Design review of a minibinder against a cyanobacterial pentapeptide repeat protein

A tyrosine, paired with another one helical turn away, stands out at one end of the site on this pentapeptide repeat-containing protein from Cyanobacteriota. From there the site runs along a strip of leucines, alanines and isoleucines to a lysine near the N-terminus. All structures and binding effects described here were computed, not measured, and may be mistaken.

Target sequence: MKILNIKNNAYIALNMLNSLYYNYHYNASQFLKQTPEQRLQILKQLGIARYDFLAKMCFNEANIACVNRFLQNPNQLKFPNLTGSDLSGLDLNNSNFIRGNFTSANLSGSSLLNADLMFANFTRADLRNANLSGATLNETIWLDALVDGCEFGKGIGLSKEQYQNLKSRGAQFNFR

Starting binder, 70 residues: ESEAEKQVKELRRKADSIEDLEERLEFLADLLEYSQNAVANGKPLTEELIKFMIGLAKLVIETADEMEAA

Structure prediction before any mutation:
Amino acid sequence: MKILNIKNNAYIALNMLNSLYYNYHYNASQFLKQTPEQRLQILKQLGIARYDFLAKMCFNEANIACVNRFLQNPNQLKFPNLTGSDLSGLDLNNSNFIRGNFTSANLSGSSLLNADLMFANFTRADLRNANLSGATLNETIWLDALVDGCEFGKGIGLSKEQYQNLKSRGAQFNFR
Amino acid sequence: ESEAEKQVKELRRKADSIEDLEERLEFLADLLEYSQNAVANGKPLTEELIKFMIGLAKLVIETADEMEAA
């Protein structure tokens, strides 16, 4: 019937719009303006508290775009997509970044001590003067990454070829 | 009161001025469809537009319910 069809279409629209309205409260710009404690609570509510590094990110355009990817589809996030993000100078020690996509990300001067970086992609990432001591680096990709002054410690999980290639590009392997 | 809330109140006043319930329902339903098509064709879906469309969808349902009760 015409009335029933109109009513059903309105209910479908209403349900979709209510869902979009609730998601609007987790807008990436507003998220980045909140305190780390407030951000962690939102991450818990969204089921992505494992990505606690989002609470540490600074407010800028690159990070708004990055955070938006996490907030719009949190249930579809199997691996962190940090493409193009600004993580420079951050303390990211002990973080779980398994299969993380750091393509074109700025990690310069950041600390990733003992982080799990297995299968992470650093293609075109800036890791100059970053510290990866103790990080697990099995199956990582370093194509065109900037690694001058980057400390790798023992380089846990790197192949012999990767070790030699990164060292020739200015990476440091100090065994302290 | 948000701009969207003001607009929904004005929309309700305009809809109430249409005495024939079938005509009122078609007016509101056409506007909802127009708004959905505008979004599908690239109109930005802002928070204010979402609030307005929620209010509009509720008015469609209310008017349909009123027709069924009459």

The binder's third helix initially lay along the strip, with Glu47 against the target's Tyr21 and Tyr24, and Asp65 and Glu68 forming salt bridges to the target's Lys7. Its second helix flanked the site through Leu25, Glu26 and Leu32. Each step edited the running best, which began as this design.

The first step was Lys58Arg, in the third helix, and no effect on affinity was expected. Both side chains rested against the target's Leu14, presumably through the hydrocarbon stem they share. The edit was not kept.

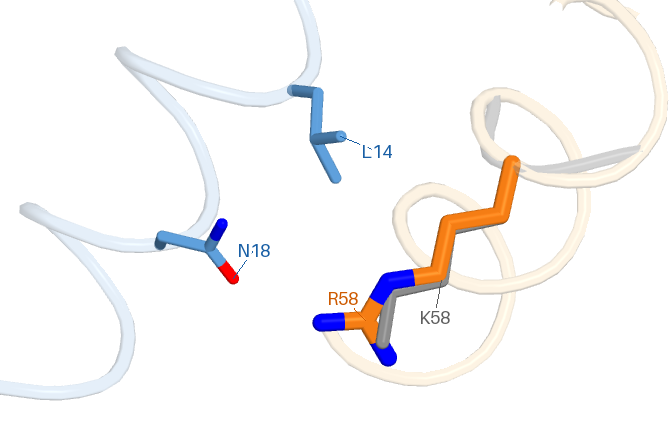
Lys58Arg beside the target's Leu14 and Asn18, with the old side chain gray, the new one orange and target residues blue. In every panel, a dashed line is a polar contact in that particular model; a bond that most other predictions lack is treated as absent in the text.

The predicted affinity conferred by Ile61Val, a turn further along, about equalled that of the running best. Isoleucine had touched the target's Ala10 and Tyr11, while the shorter valine reached only Tyr11, apparently at little cost. Ile61 stayed.

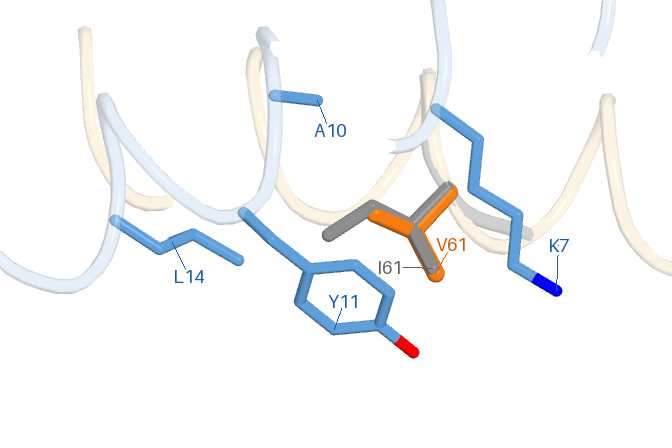
Ile61Val with the target's Lys7, Ala10, Tyr11 and Leu14.

Versus the running best, the variant combining Leu25Arg and Ala57Asp was predicted to be a far weaker binder. Leu25 had lain against the target's Ile3 and Ile6, and Ala57 against its Leu14; the variant could not be placed reliably. Each edit put a charge against nonpolar surface, so either or both could have been responsible. Both were dropped.

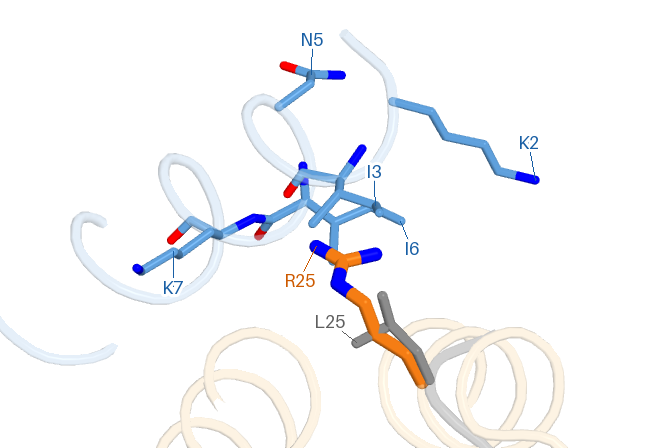
Leu25Arg near the target's Lys2, Ile3, Ile6 and Lys7.

The modelled effect of Ile61Asp on affinity was detrimental. The isoleucine's contacts with the target's Ala10 and Tyr11 gave way to an uncertain binding arrangement, and the edit was discarded. Since valine had been tolerated, this position probably needed nonpolar character more than an exact size.

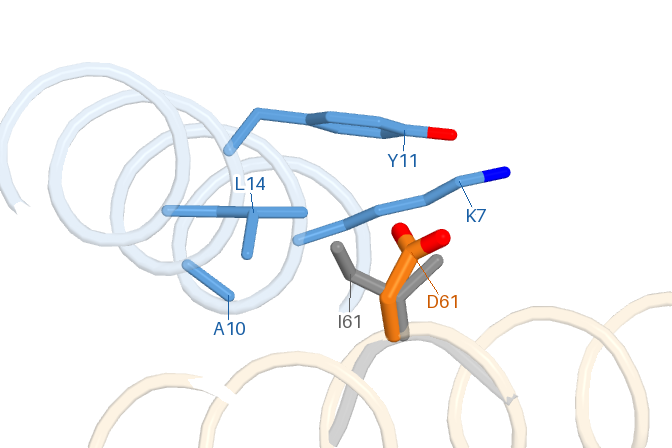
Ile61Asp with the target's Lys7, Ala10, Tyr11 and Leu14.

With Asp30Glu, in the second helix, computed affinity roughly matched the running best. Neither acid made lasting contact with the target, so the extra methylene had little to act on. Asp30 was retained.

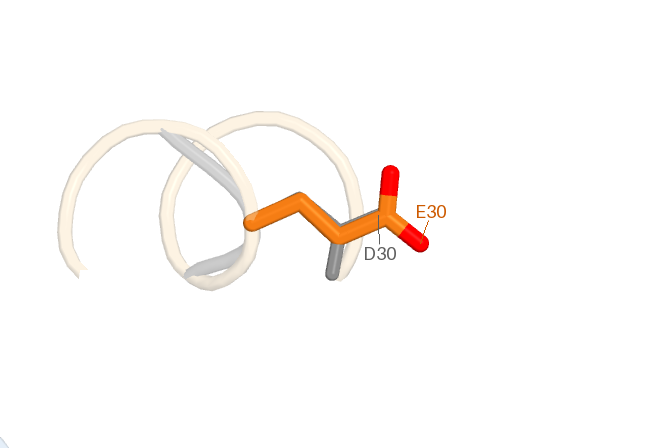
Asp30Glu, with no target residue close enough to be drawn.

The Ala57Met variant was probably much the weaker binder, by prediction. Alanine's methyl group had met the target's Leu14, but with methionine no dependable complex emerged. Methionine is nonpolar too, which suggested a shortage of room between the helices. It was set aside.

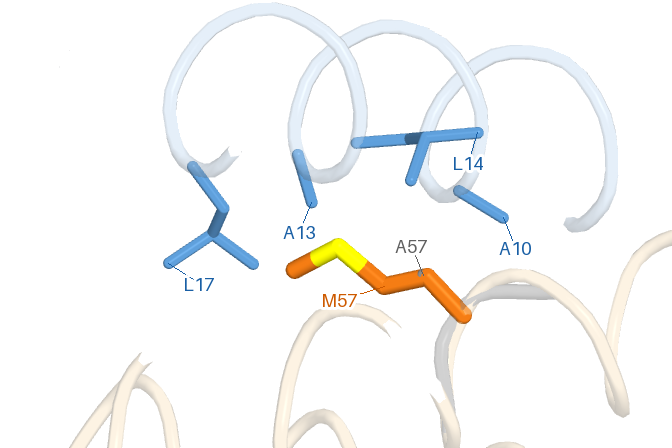
Ala57Met among the target's Ala10, Ala13, Leu14 and Leu17.

Met53Leu, in the third helix, had no appreciable predicted effect on affinity. Leucine took over methionine's contact with the target's Leu17, a like-for-like hydrophobic exchange, while a few contacts elsewhere came and went. The running best was unchanged.

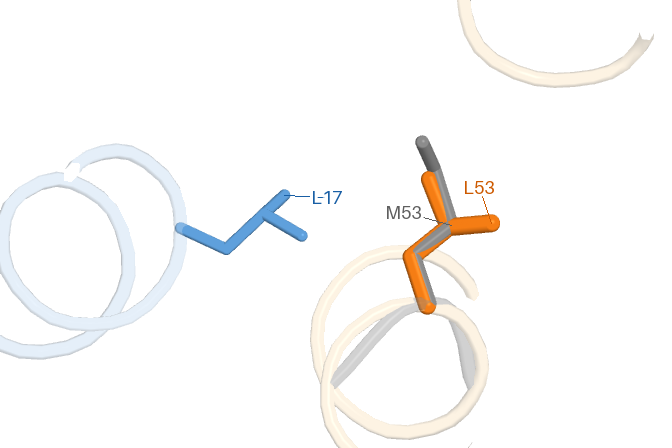
Met53Leu beside the target's Leu17.

The affinity conferred by Leu45Asn and Glu47Phe together was predicted to far exceed that of the running best. In the loop before the third helix, Leu45 had only grazed the target's Leu20 and Tyr24, and Asn45 just brushed its Arg69. At position 47, phenylalanine preserved glutamate's contacts with Tyr21 and Tyr24 and also reached the target's His25, Ile64, Ala65 and Asn68.

An aromatic ring plausibly suited this tyrosine-lined surface better than a carboxylate, which is costly to strip of water. Neither edit was tried alone, however, so the gain belonged to the pair. Both were carried forward as the new running best.

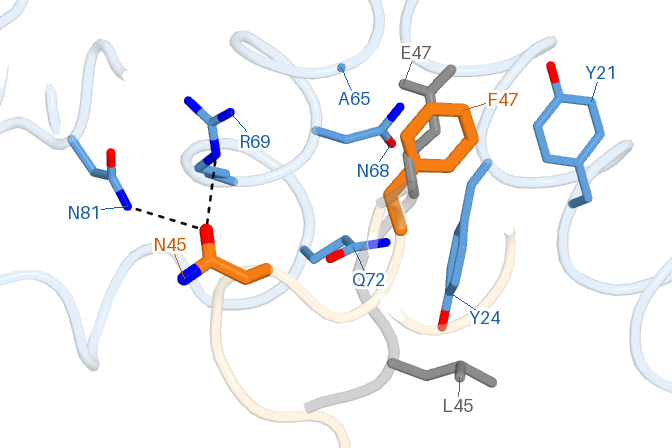
Leu45Asn and Glu47Phe with the target's Tyr21, Tyr24, Ala65, Asn68 and Arg69.

Versus this new running best, the Ala57Met variant was again expected to bind far more weakly. Where alanine had sat against the target's Leu14, methionine left the binder without a trustworthy placement. The changes at positions 45 and 47 evidently did not compensate, and Ala57 remained.

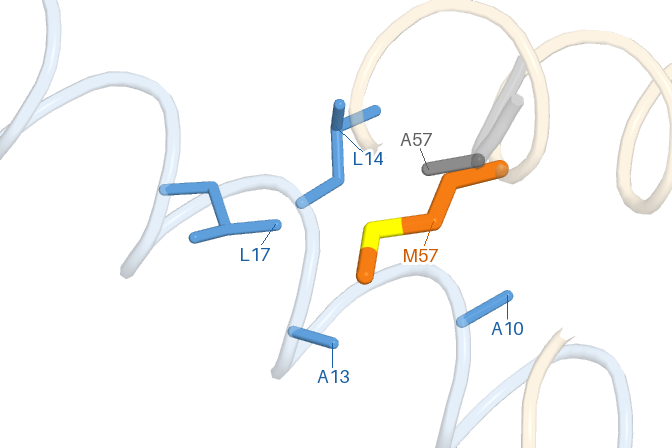
Ala57Met with the target's Ala10, Ala13, Leu14 and Leu17.

The computed effect of Met53Phe on affinity was beneficial. Like methionine, the ring lay against the target's Leu17. Elsewhere, the binder's Leu32 and Gln36 gained contact with the target's Ala13, and Asn45 formed a backbone hydrogen bond to the target's Asn68, while Ile50 lost touch with Leu17 and Ile54 with Tyr21. Because leucine had made no difference here earlier, the broader, stiffer ring may have helped by subtly reseating the binder. This variant became the running best.

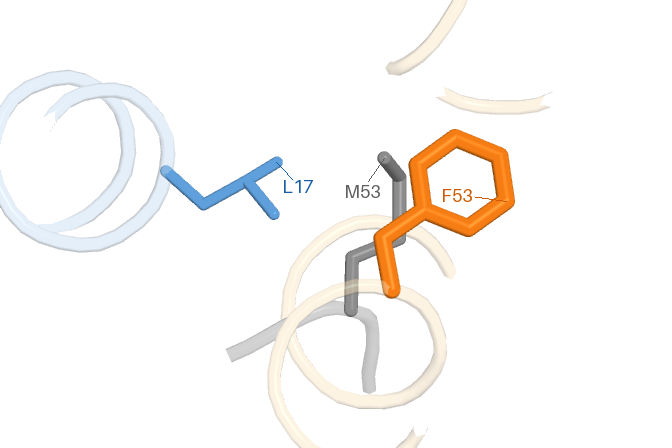
Met53Phe beside the target's Leu17.

The affinity predicted for Ala4Ser with Leu25Phe trailed the running best by a wide margin. Position 4, in the first helix, stayed clear of the target, and Phe25 met the target's Ile3 and Ile6 as leucine had. The binder's Glu68 lost contact with Ile3, but that had also happened harmlessly with Lys58Arg, so the contacts did not explain the drop. Neither edit was kept.

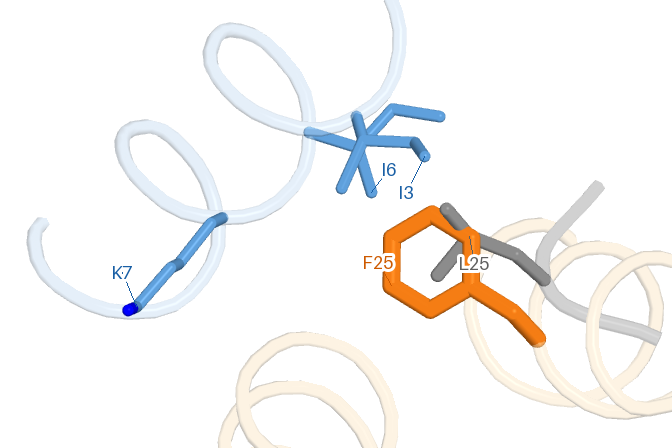
Leu25Phe with the target's Ile3, Ile6 and Lys7.

Against the running best, the Val60Ile variant was modelled as a far weaker binder. Valine in the third helix had faced the target's Ala10, and with isoleucine the binding geometry became uncertain. A helix lying close over an alanine may have had no space for even one more carbon. Val60 stayed.

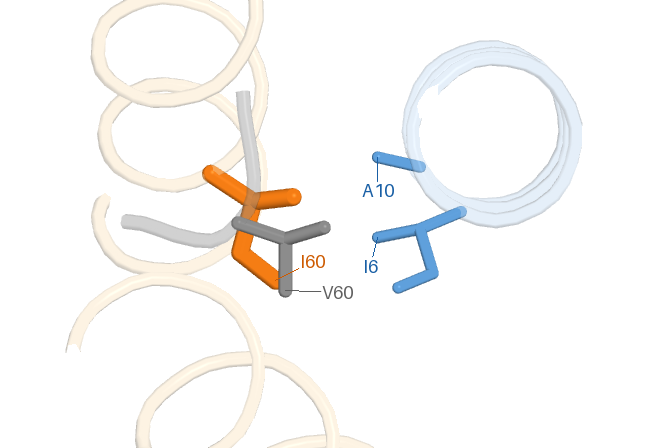
Val60Ile near the target's Ile6 and Ala10.

The expected effect of Ala57Met with Lys58Val on affinity was strongly detrimental. This time methionine did find a place, touching the target's Ala10 and Ala13 as well as Leu14, and Val58 kept lysine's contact with Leu14. The binder's Leu32 gained the target's Ile6 and Asn9, and Val39 reached its Leu17, but the Ala13 contacts of Leu32 and Gln36 vanished, as did Asn45's backbone hydrogen bond to Asn68. Methionine may have fitted only by shifting the binder, although valine's share could not be separated. The pair was dropped.

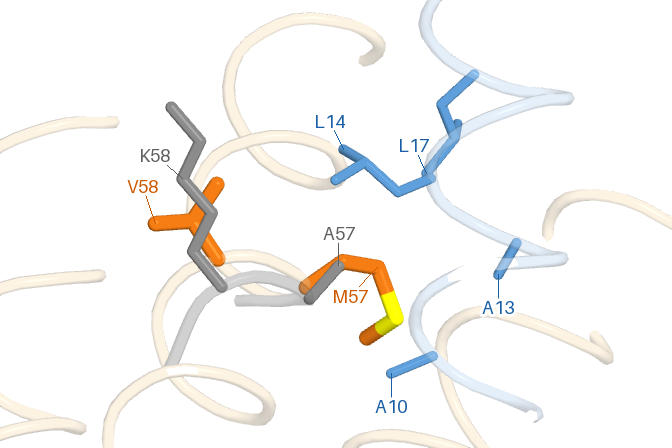
Ala57Met and Lys58Val among the target's Ala10, Ala13, Leu14 and Leu17.

Glu1Met with Leu25Phe gave a predicted affinity far below that of the running best. The binder's N-terminal residue had no stable contact in either form, and Phe25 again met the target's Ile3 and Ile6. Leu32 parted from the target's Ala13, and Glu68 from its Ile3. The recurrence cast suspicion on the ring at position 25, and neither edit was adopted.

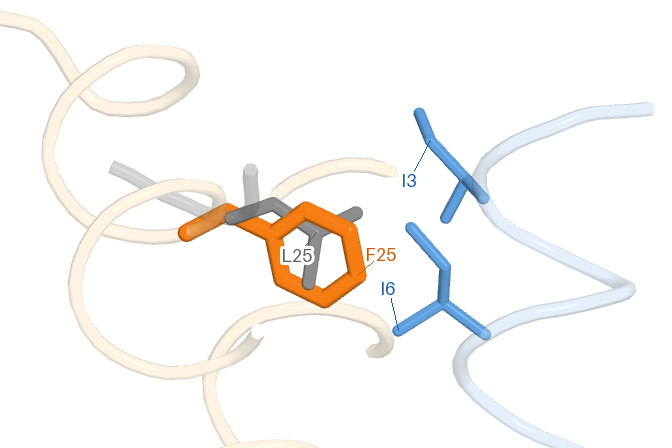
Leu25Phe beside the target's Ile3 and Ile6.

Compared with the running best, the Glu68His variant was computed to be much the weaker binder. Near the end of the third helix, glutamate had touched the target's Ile3 and formed a salt bridge with its Lys7. Histidine held neither contact, and Asn45's distant backbone hydrogen bond was also lost. A mostly uncharged ring was probably a poor substitute for an acid beside lysine, so Glu68 was retained.

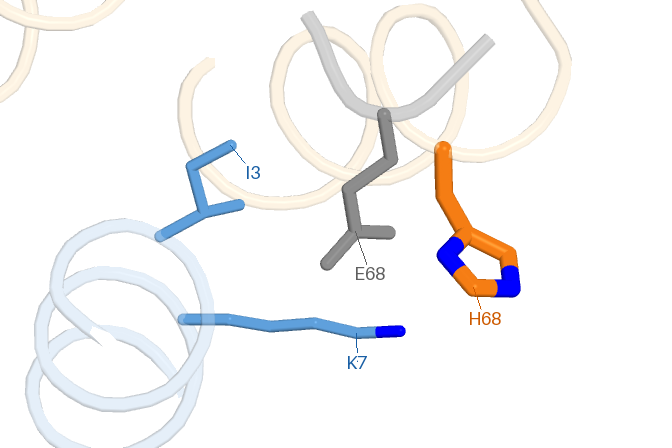
Glu68His with the target's Ile3 and Lys7.

The predicted effect of Leu25Phe with Ser35Thr, both in the second helix, was detrimental. Phe25 kept leucine's contacts with the target's Ile3 and Ile6, and position 35 stayed off the interface. The binder's Gln36 gained a hydrogen bond to the backbone of the target's Asn9, but it and Leu32 left Ala13, and Glu68 left Ile3. Every Phe25 variant had now fared worse, suggesting an awkward fit, though the edit was never isolated. This pair was also discarded.

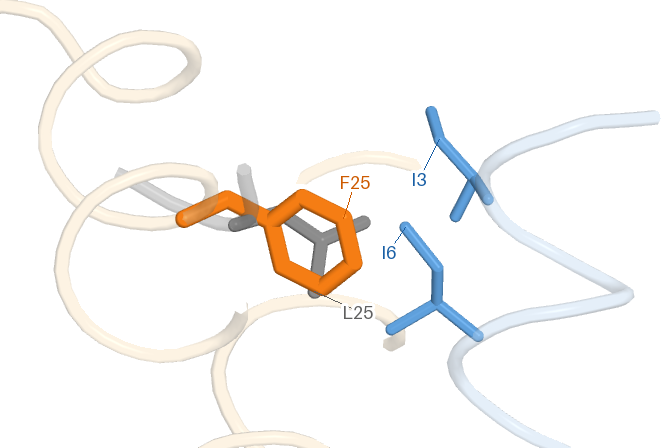
Leu25Phe next to the target's Ile3 and Ile6.

The best design overall carried Leu45Asn, Glu47Phe and Met53Phe, and was predicted to bind far better than the start. In its confidently modelled interface, Asn45 also hydrogen-bonded to the target's Asn73.

Final sequence: ESEAEKQVKELRRKADSIEDLEERLEFLADLLEYSQNAVANGKPNTFELIKFFIGLAKLVIETADEMEAA

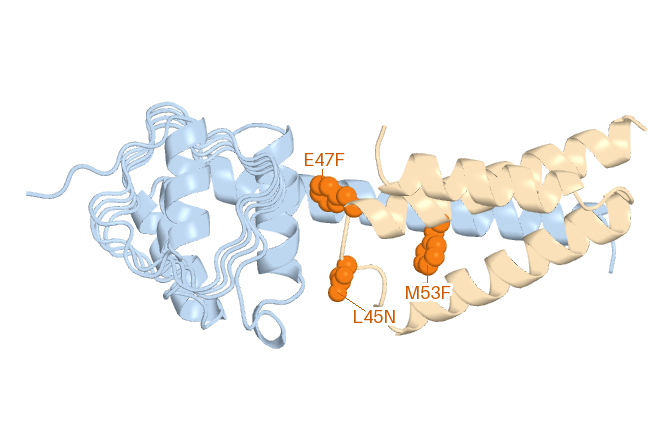
The final complex, with the target pale blue, the binder pale orange and side chains that differ from the start as orange spheres.

For this target, the predictions favored a largely hydrophobic binder helix with its bulk toward the tyrosine end. They favored Phe47 against the target's Tyr21, Tyr24 and neighbors, together with polar Asn45 in the loop, and Phe53 over the target's Leu17. The binder's Ile50 and Ile54 supplied further nonpolar contact but were never varied.

Over the target's Ala10, Tyr11 and Leu14, the predictions favored compact nonpolar residues: alanine at binder position 57, valine at 60, and isoleucine or valine at 61, with lysine or arginine acceptable at 58. At the far end they favored keeping Leu25 against the target's Ile3 and Ile6, and Glu68, alongside the untested Asp65, against its Lys7. They argued against extra bulk at 57 or 60, an acid at 61, losing the acid at 68 and, less certainly, a ring at 25 or charges at 25 and 57.